# Mutations in a helical minibinder directed at CutA

The site on the divalent-cation tolerance protein CutA from a Gemmatimonadota bacterium posed a problem of mixed chemistry. Nonpolar side chains lay among acidic and basic residues and accessible backbone groups, so a binder had to cover a greasy surface while accommodating the charges around it.

Target sequence: MPIESRRSTAWWRRRQSPVPERSVRIVFVSGPDAETLQSMGRVLVEEGLAACVNVFPGITSVYRWEGETRVEPECMAMIKTTEGCVQAVRLRVADLHPYDVPEFVAVKVAEGSPAYLRWVRESVTDGSGDGEA

Starting binder, 72 residues with two helices facing the target: DRAAYERAYRVYMIIVALYGRTQRRLARLQAELARTGSSEVARKVRKRERLLEEIAEVIREYAQELREMAAQ

The predicted pose of the binder on its target:
């Protein structure tokens, strides 16, 4: 019977290696309009899954789907989070997003302002002792 | 180890809450499908069914990870 992959998350669940889980990630998610992505971003930030979500109001998506080339106006969200939160972000986006298979791509941040990267880590649930001094 | 456990636990609880919300949404969609027979509602039902399976798998993984952390 349809045994899904055992899990797509094994690489990020390595045992207690705090450095990898605190790595900052940028996630790109496309969507049909800015209001949809803004509402999603608000949820992610309020739940501590993202430090920040930037919404870009106008992109054009060109892709092949079901044998056809499609050209569609869309919007893009850029989500700042950590490796430890990416799976929760993915599941929450899947829940909130109107598409059946929303675009969700995470990239590693190679370098950045130390203060900014620290702020990102401290603003999300897996890296934050936020209210903790 | 302690800080890592607490961070993982907070993420775990968010995912558990998502499971419950998704179950309730699925129930409402199933009732709507029964009333309407709508193919669009049927697609939403299938999406939630798949999502629940994914969430449950991740819950089991986090629960195992948290248990292993606690045993140390």
């Amino acid at each position: 019977m349809p045994i899904e992959s055992r899990r797509s998350t094994a690489w990020w669940r390595r045992r207690q290696s705090p450095v990898p889980e605190r790595s900052v990630r940028i996630v790109f998610v496309s969507g049909p309009d800015a209001e949809t992505l803004q509402s999603m971003g608000r949820v992610l930030v309020e739940e501590g899954l993202a430090a920040c979500v930037n919404v870009f109001p106008g992109i054009t998506s060109v892709y092949r789907w079901e044998g056809e080339t499609r050209v569609e106006p869309e919007c893009m969200a850029m989500i700042k989070t950590t490796e430890g939160c990416v799976q929760a972000v993915r599941l929450r986006v899947a829940d909130l997003h109107p598409y059946d298979v929303p675009e969700f791509v995470a990239v590693k941040v190679a370098e950045g302002s130390p203060a900014y990267l620290r702020w990102v880590r401290e603003s999300v649930t897996d890296g934050s002792g936020d209210g903790e001094a | 180890d302690r800080a890592a456990y607490e961070r993982a636990y907070r993420v775990y609880m968010i995912i558990v809450a998502l499971y419950g919300r998704t179950q309730r949404r699925l129930a409402r969609l199933q009732a709507e499908l029964a009333r309407t027979g709508s193919s669009e509602v049927a697609r939403k039902v299938r999406k939630r069914e798949r999502l629940l399976e994914e969430i449950a798998e991740v819950i089991r993984e986090y629960a195992q990870e948290l248990r292993e952390m606690a045993a140390q």

All structures and binding effects described here were computed, not measured at the bench. Each round mutated the current lead, initially the starting binder, and was compared with it.

## 1. Ile15Lys

Binder Ile15, in the first helix, packed against target Ala88. Replacing it with lysine was predicted to impair binding severely. Lys15 only grazed target Gln87, and the binder shifted, gaining salt bridges to target Asp95 but losing the packing of its Leu18 there. A charged side chain probably suited this nonpolar spot poorly.

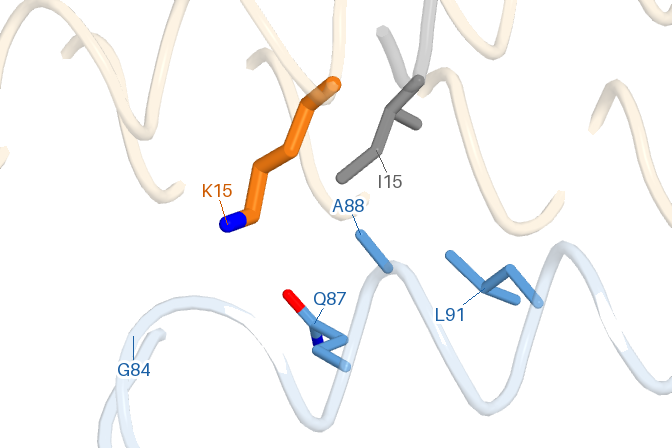
Ile15Lys near target Gln87, Ala88 and Leu91, with the old side chain gray, the new one orange and target residues blue. Here and below, any dashes link polar atoms that lie close in one sampled model; the discussion ignores those that don't recur across predictions.

## 2. Arg7Lys/Leu51Pro

Binder Arg7 rested against target Asp126, and Leu51, in the second helix, against target Ala94 and Asp95. The pair was predicted to impair binding greatly. No reliable binding arrangement emerged. Proline lacks the backbone NH that a helix needs, making it the likelier cause, although neither mutation was tested alone.

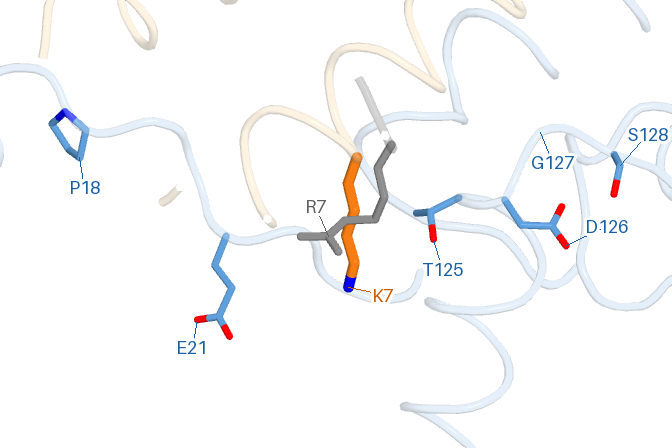
Arg7Lys with target Glu21, Thr125 and Asp126.

## 3. Ile14Lys/Glu54Asp

Binder Ile14 packed against target Leu49 and Thr125, while Glu54 formed a salt bridge with target Arg90. Together the mutations were predicted to improve binding, and the variant became the current lead. Lys14 hydrogen-bonded to the backbone of target Glu47, and the shorter Asp54 kept the salt bridge while also contacting target Leu91. Either change could have supplied the gain.

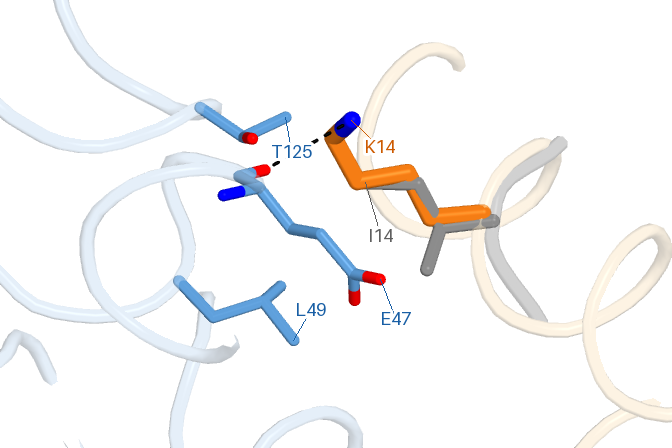
Ile14Lys with target Glu47, Leu49 and Thr125.

## 4. Ile15Ser/Leu18Tyr/Arg48Asn

Binder Ile15 covered target Ala88 and Leu91, Leu18 lay against target Leu91, Arg92 and Asp95, and Arg48 held that aspartate by a salt bridge and a backbone hydrogen bond. This combination was predicted to impair binding sharply. Tyr18 added hydrogen bonds to target Arg92 and Asp95, but Ser15 and Asn48 made no lasting contact, and the binder moved. The two smaller side chains probably gave up more than tyrosine added.

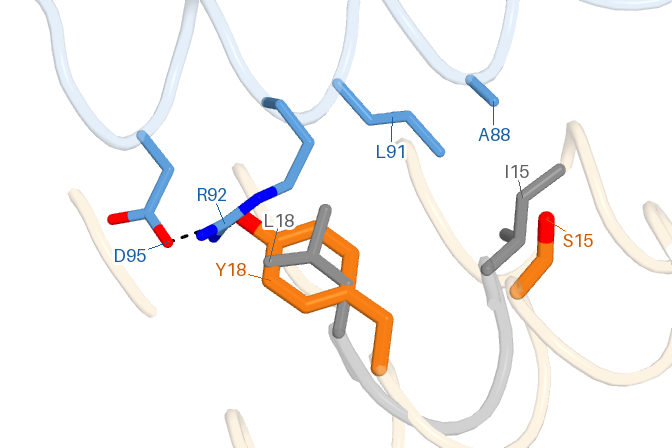
Leu18Tyr and Ile15Ser with target Ala88, Leu91, Arg92 and Asp95.

## 5. Ile55Trp/Met69Trp

Binder Ile55 packed against target Leu91, whereas Met69 had no stable target contact. The two tryptophans were predicted to impair binding greatly. Trp55 still reached target Leu91, but the binder shifted, and its Leu18 and Asp54 lost contact with that leucine. Trp69 found no steady partner, so crowding at position 55 was the more plausible explanation.

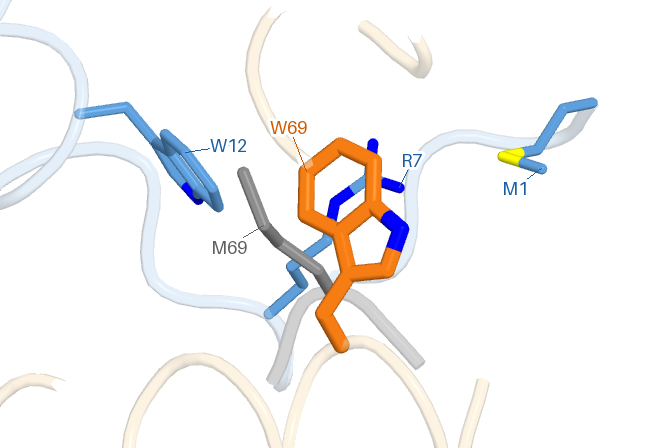
Met69Trp with target Met1, Arg7 and Trp12, the old binder superimposed on the new pose.

## 6. Lys47Ala/Arg48Glu

Binder Lys47 hydrogen-bonded to the backbone of target His97 and Tyr99, and its neighbor Arg48 engaged target Asp95. Changing both was predicted to impair binding. Neither replacement kept a stable contact, and the binder changed position. Alanine and glutamate side chains cannot donate these hydrogen bonds, and target Asp95 may also have repelled the glutamate.

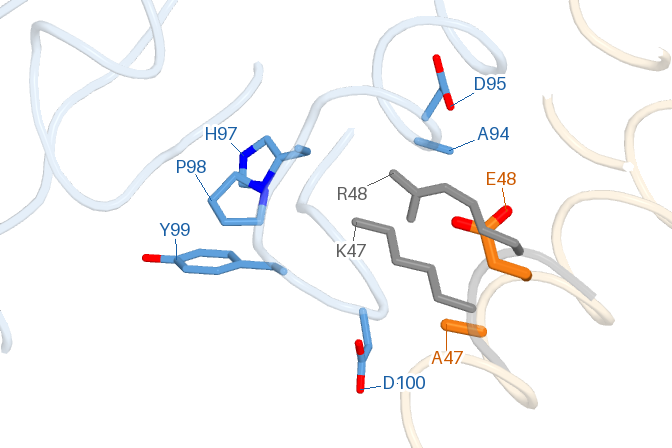
Lys47Ala/Arg48Glu with target Asp95, His97 and Tyr99.

## 7. Asp1Glu/Arg10Glu/Glu68Ile

Binder Asp1 had no steady partner, Arg10 hydrogen-bonded to the backbone of target Thr125, and Glu68 brushed target Trp11. Predicted binding was essentially unchanged, and the current lead stayed. Glu10 only skimmed target Thr125, while Glu1 and Ile68 made no persistent contact. The lost hydrogen bond apparently contributed little.

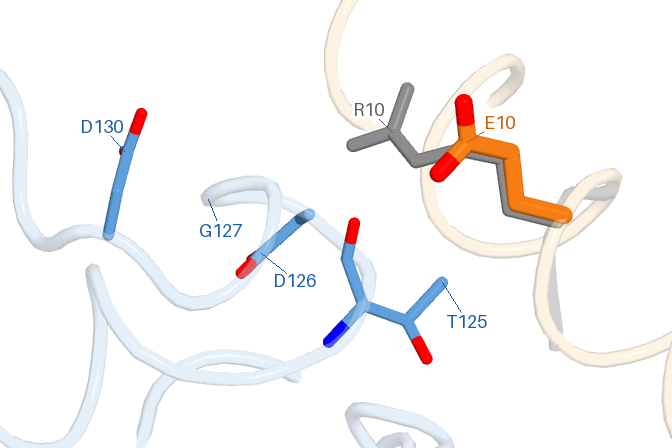
Arg10Glu with target Thr125, Asp126 and Gly127.

## 8. Arg21Tyr/Asp54Thr

Binder Arg21 lay near the like-charged target Arg92, while Asp54 paired with target Arg90 and contacted Leu91. These mutations were predicted to impair binding substantially. Tyr21 made only glancing contact with target Arg92 and Asp95, as did Thr54 with target Arg90 and Leu91. Any relief from repulsion seemed too small to offset the lost salt bridge.

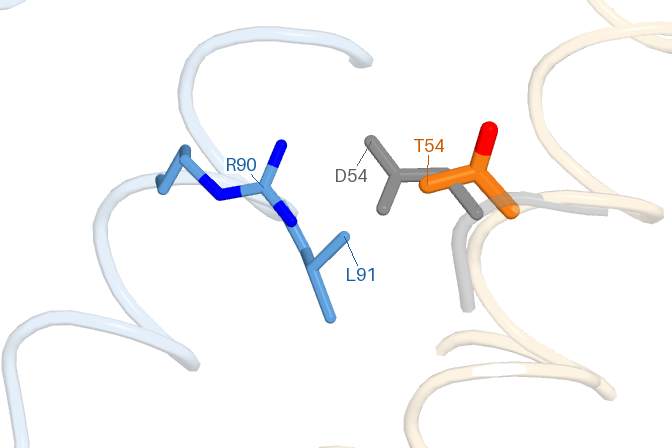
Asp54Thr with target Arg90 and Leu91.

## 9. Lys14Ile/Asp54Arg

Binder Lys14 bonded to the backbone of target Glu47, and Asp54 bridged to target Arg90. The double mutation was predicted to impair binding severely. Ile14 packed against target Leu49 and Arg54 against target Leu91, but both polar links vanished, along with a salt bridge from binder Arg7 to target Glu21. Since the starting binder also carried Ile14, the positive charge placed near target Arg90 was the stronger suspect.

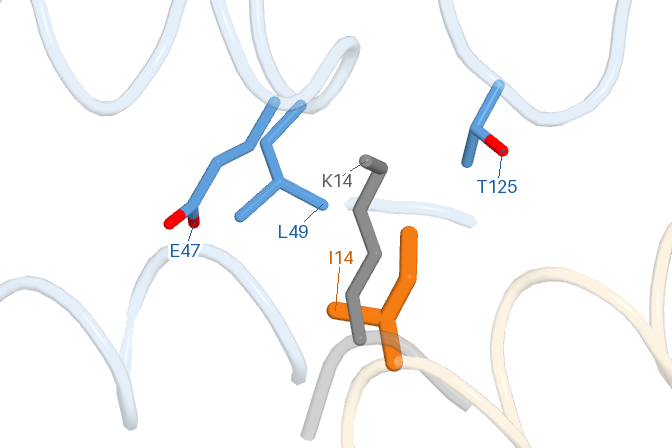
Lys14Ile with target Glu47, Leu49 and Thr125.

## 10. Arg48Tyr/Ala71Met

Binder Arg48 engaged both the backbone and the carboxylate of target Asp95, while Ala71 had no steady contact. The pair was predicted to leave binding about the same and was not retained. Tyr48 hydrogen-bonded to both parts of the aspartate, Met71 found no partner, and binder Lys47 lost its bond to target Tyr99. A neutral hydrogen-bonding side chain could apparently stand in for arginine.

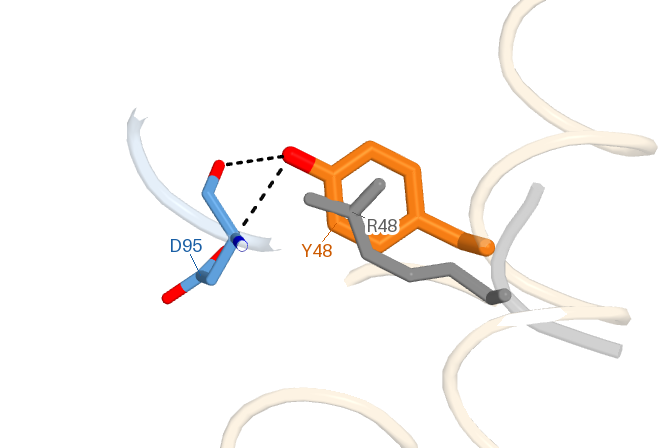
Arg48Tyr with target Asp95.

## 11. Asp54Tyr/Ile55Val

Binder Asp54 and Ile55 both contacted target Leu91, with the aspartate also bridging to target Arg90. Mutating them was predicted to impair binding greatly. Both replacements still packed against the leucine, but the salt bridge was gone, as was a hydrogen bond from binder Tyr62 to the backbone of target Gly84. Losing the acid probably mattered, though the smaller valine may have contributed.

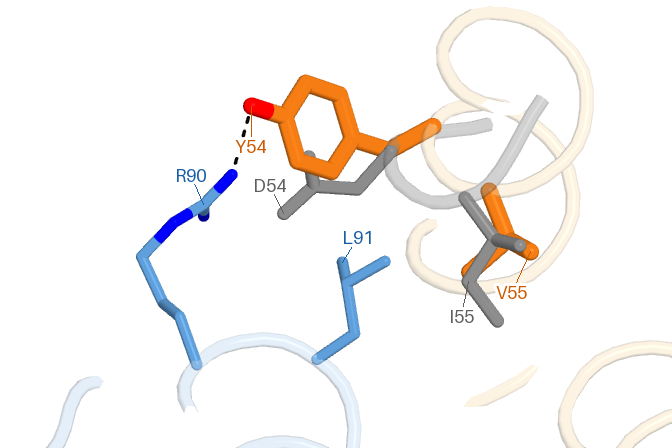
Asp54Tyr/Ile55Val with target Arg90 and Leu91.

## 12. Ala8Lys

Binder Ala8, in the first helix, made no sustained contact with the target. Lysine here was predicted to improve binding, and this variant became the current lead. Lys8 made no sustained contact either, so the interface contacts did not explain the gain.

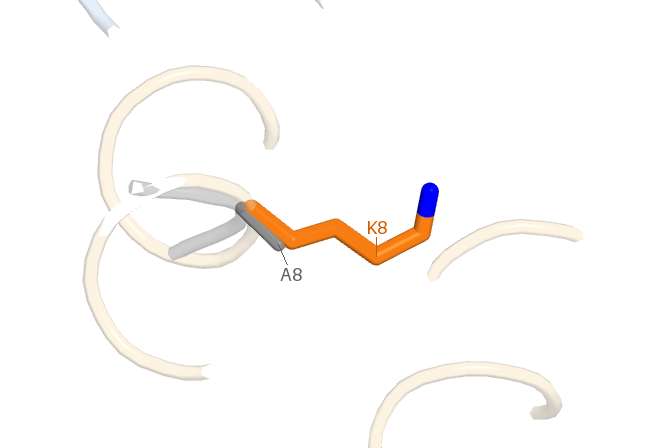
Ala8Lys, with no target residue near enough to be drawn.

## 13. Leu18Met

Binder Leu18 packed against target Leu91, Arg92 and Asp95. Methionine was predicted to have little effect on binding and was not adopted. Met18 kept the first two contacts and exchanged target Asp95 for Ala88, suggesting that a flexible nonpolar side chain of similar size served equally well.

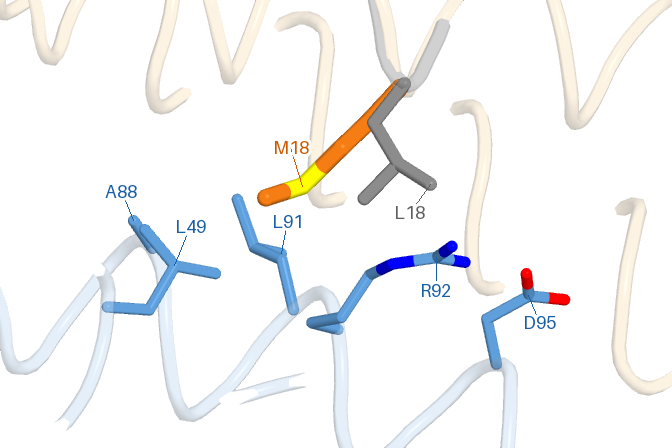
Leu18Met with target Ala88, Leu91, Arg92 and Asp95.

## 14. Leu18Tyr/Arg43Tyr/Arg50Lys

Binder Leu18 lay against target Leu91, Arg92 and Asp95; Arg43 formed a salt bridge with target Asp100, which Arg50 grazed. The three mutations were predicted to impair binding. Tyr18 kept the packing and added hydrogen bonds to target Asp95 and the Leu91 backbone. However, Tyr43 only brushed the target's Pro98–Asp100 loop, Lys50 disengaged, and binder Lys47 lost its bond to target Tyr99. A looser grip on this loop may have outweighed the additions.

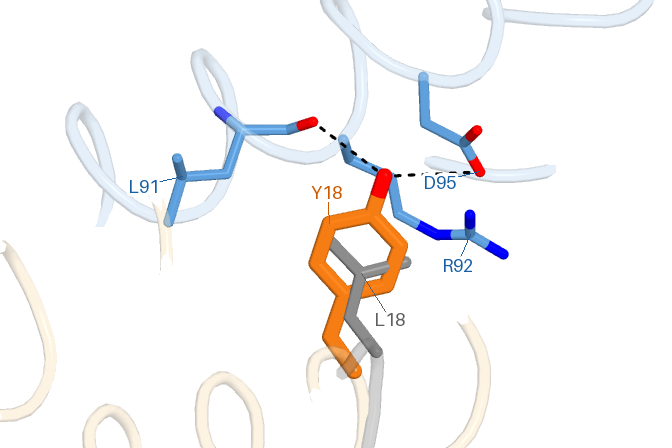
Leu18Tyr with target Leu91, Arg92 and Asp95.

## 15. Arg25Ser/Lys47Trp

Binder Arg25 paired with target Asp95 while lying near target Arg92, and Lys47 bonded to the backbone of target His97 and Tyr99. Their replacement was predicted to impair binding by a wide margin. Ser25 had no lasting contact, and Trp47 merely rested on target Asp100. That packing apparently could not replace a salt bridge and the backbone hydrogen bonds.

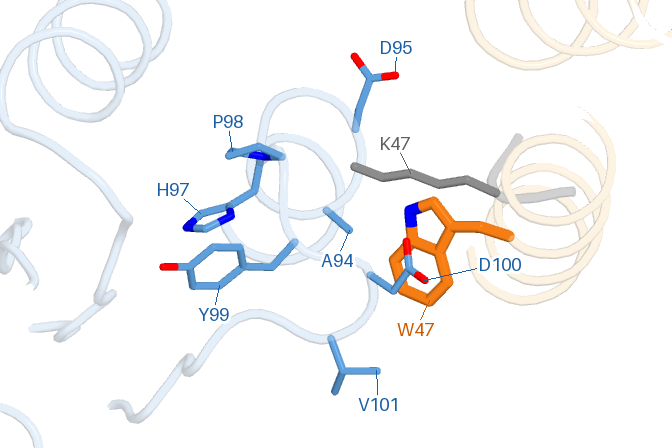
Lys47Trp with target His97, Tyr99 and Asp100.

## 16. Arg48Ala/Asp54Phe

Binder Arg48 and Asp54 formed salt bridges with target Asp95 and Arg90, respectively. The nonpolar substitutions were predicted to impair binding severely. Ala48 lost contact, Phe54 scarcely reached target Leu91, and binder Lys47 lost its bond to target Tyr99. Removing two charge pairs with almost no packing in return was the likely cause.

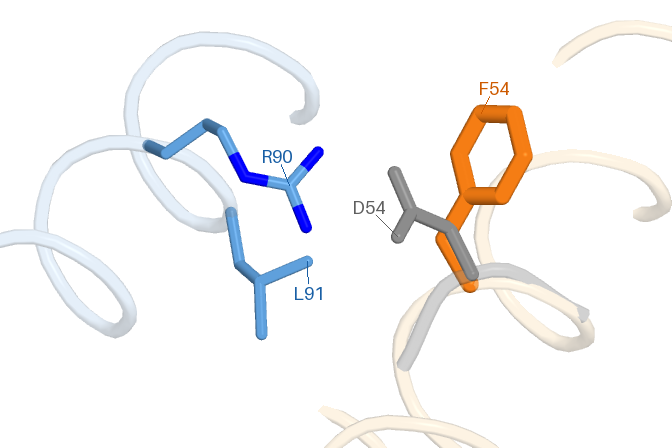
Asp54Phe with target Arg90 and Leu91.

## 17. Arg21Glu/Thr22Ser/Tyr62Phe

Binder Arg21 sat near target Arg92, Thr22 grazed target Asp95, and Tyr62 lightly touched target Gly84 and Gln87. This set was predicted to improve binding and became the current lead. Glu21 formed a salt bridge with target Arg92, despite lying near the acidic target Glu47. Ser22 made no steady contact, Phe62 packed against target Gln87, and binder Lys47 gained contact with target Asp100. Turning repulsion into attraction at position 21 plausibly helped, but its share was not isolated.

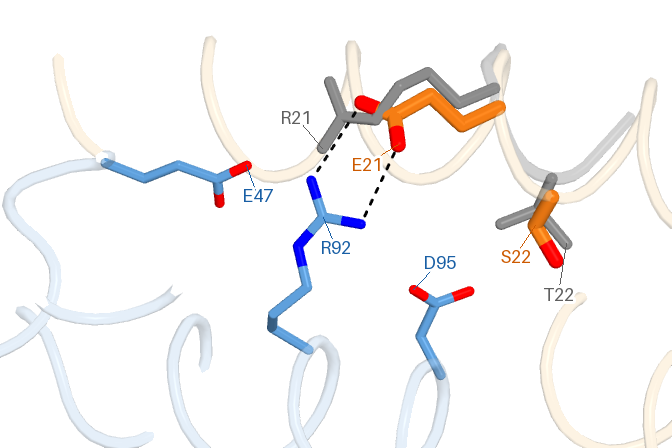
Arg21Glu and Thr22Ser with target Glu47, Arg92 and Asp95.

## 18. Arg10Glu

Binder Arg10 hydrogen-bonded to the backbone of target Thr125 and Gly127. Glutamate was predicted to leave binding roughly unchanged, so arginine stayed. Glu10 packed against target Thr125, and binder Arg48 lost its backbone bond to target Asp95. As in round 7, the hydrogen bonding of Arg10 appeared dispensable.

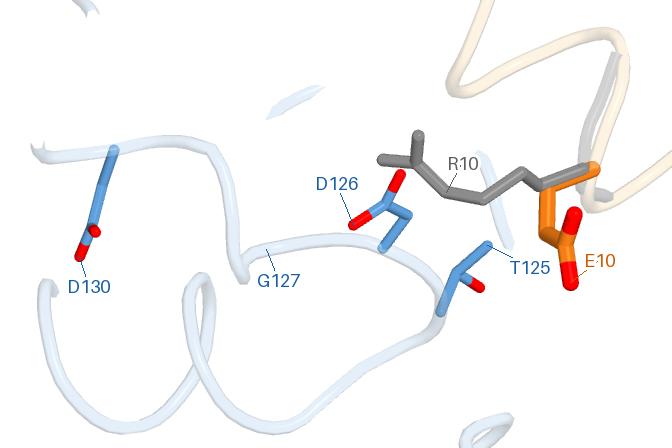
Arg10Glu with target Thr125, Asp126 and Gly127.

## The best design and what the target favored

The best design came from round 17 and carried Ala8Lys/Ile14Lys/Arg21Glu/Thr22Ser/Glu54Asp/Tyr62Phe. It was predicted to bind far better than the starting binder, with a confidently modelled interface.

Final sequence: DRAAYERKYRVYMKIVALYGESQRRLARLQAELARTGSSEVARKVRKRERLLEDIAEVIREFAQELREMAAQ

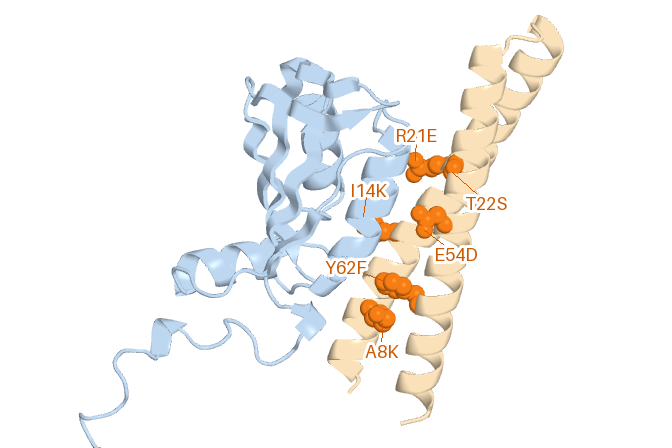
The final complex, with the target pale blue, the binder pale orange and side chains that differ from the start as orange spheres.

The predictions favored a nonpolar center, with binder Ile15, Leu18, Ile55 and Val58 around target Leu91, flanked by binder Leu51 on target Ala94 and Phe62 on target Gln87. Methionine was tolerated at position 18. Lysine at 15 was strongly disfavored, and variants containing serine at 15, proline at 51 or tryptophan at 55 also fared poorly.

Around this center, the predictions favored complementary polar groups. The most consistent preference was for an acid at binder position 54, facing target Arg90: every variant without one was predicted to bind far worse, although each carried a second mutation. The best design also set Glu21 against target Arg92, Arg25 and Arg48 against target Asp95, and Arg43 against target Asp100, with tyrosine an apparent alternative at 48. Binder Lys14 and Lys47 donated hydrogen bonds to the target backbone, position 10 was permissive, and Lys8 helped for reasons the contacts did not reveal. Overall, the predictions favored medium-sized nonpolar side chains over target Leu91, and disfavored replacing the surrounding charged residues with ones that left the target's polar groups unpaired.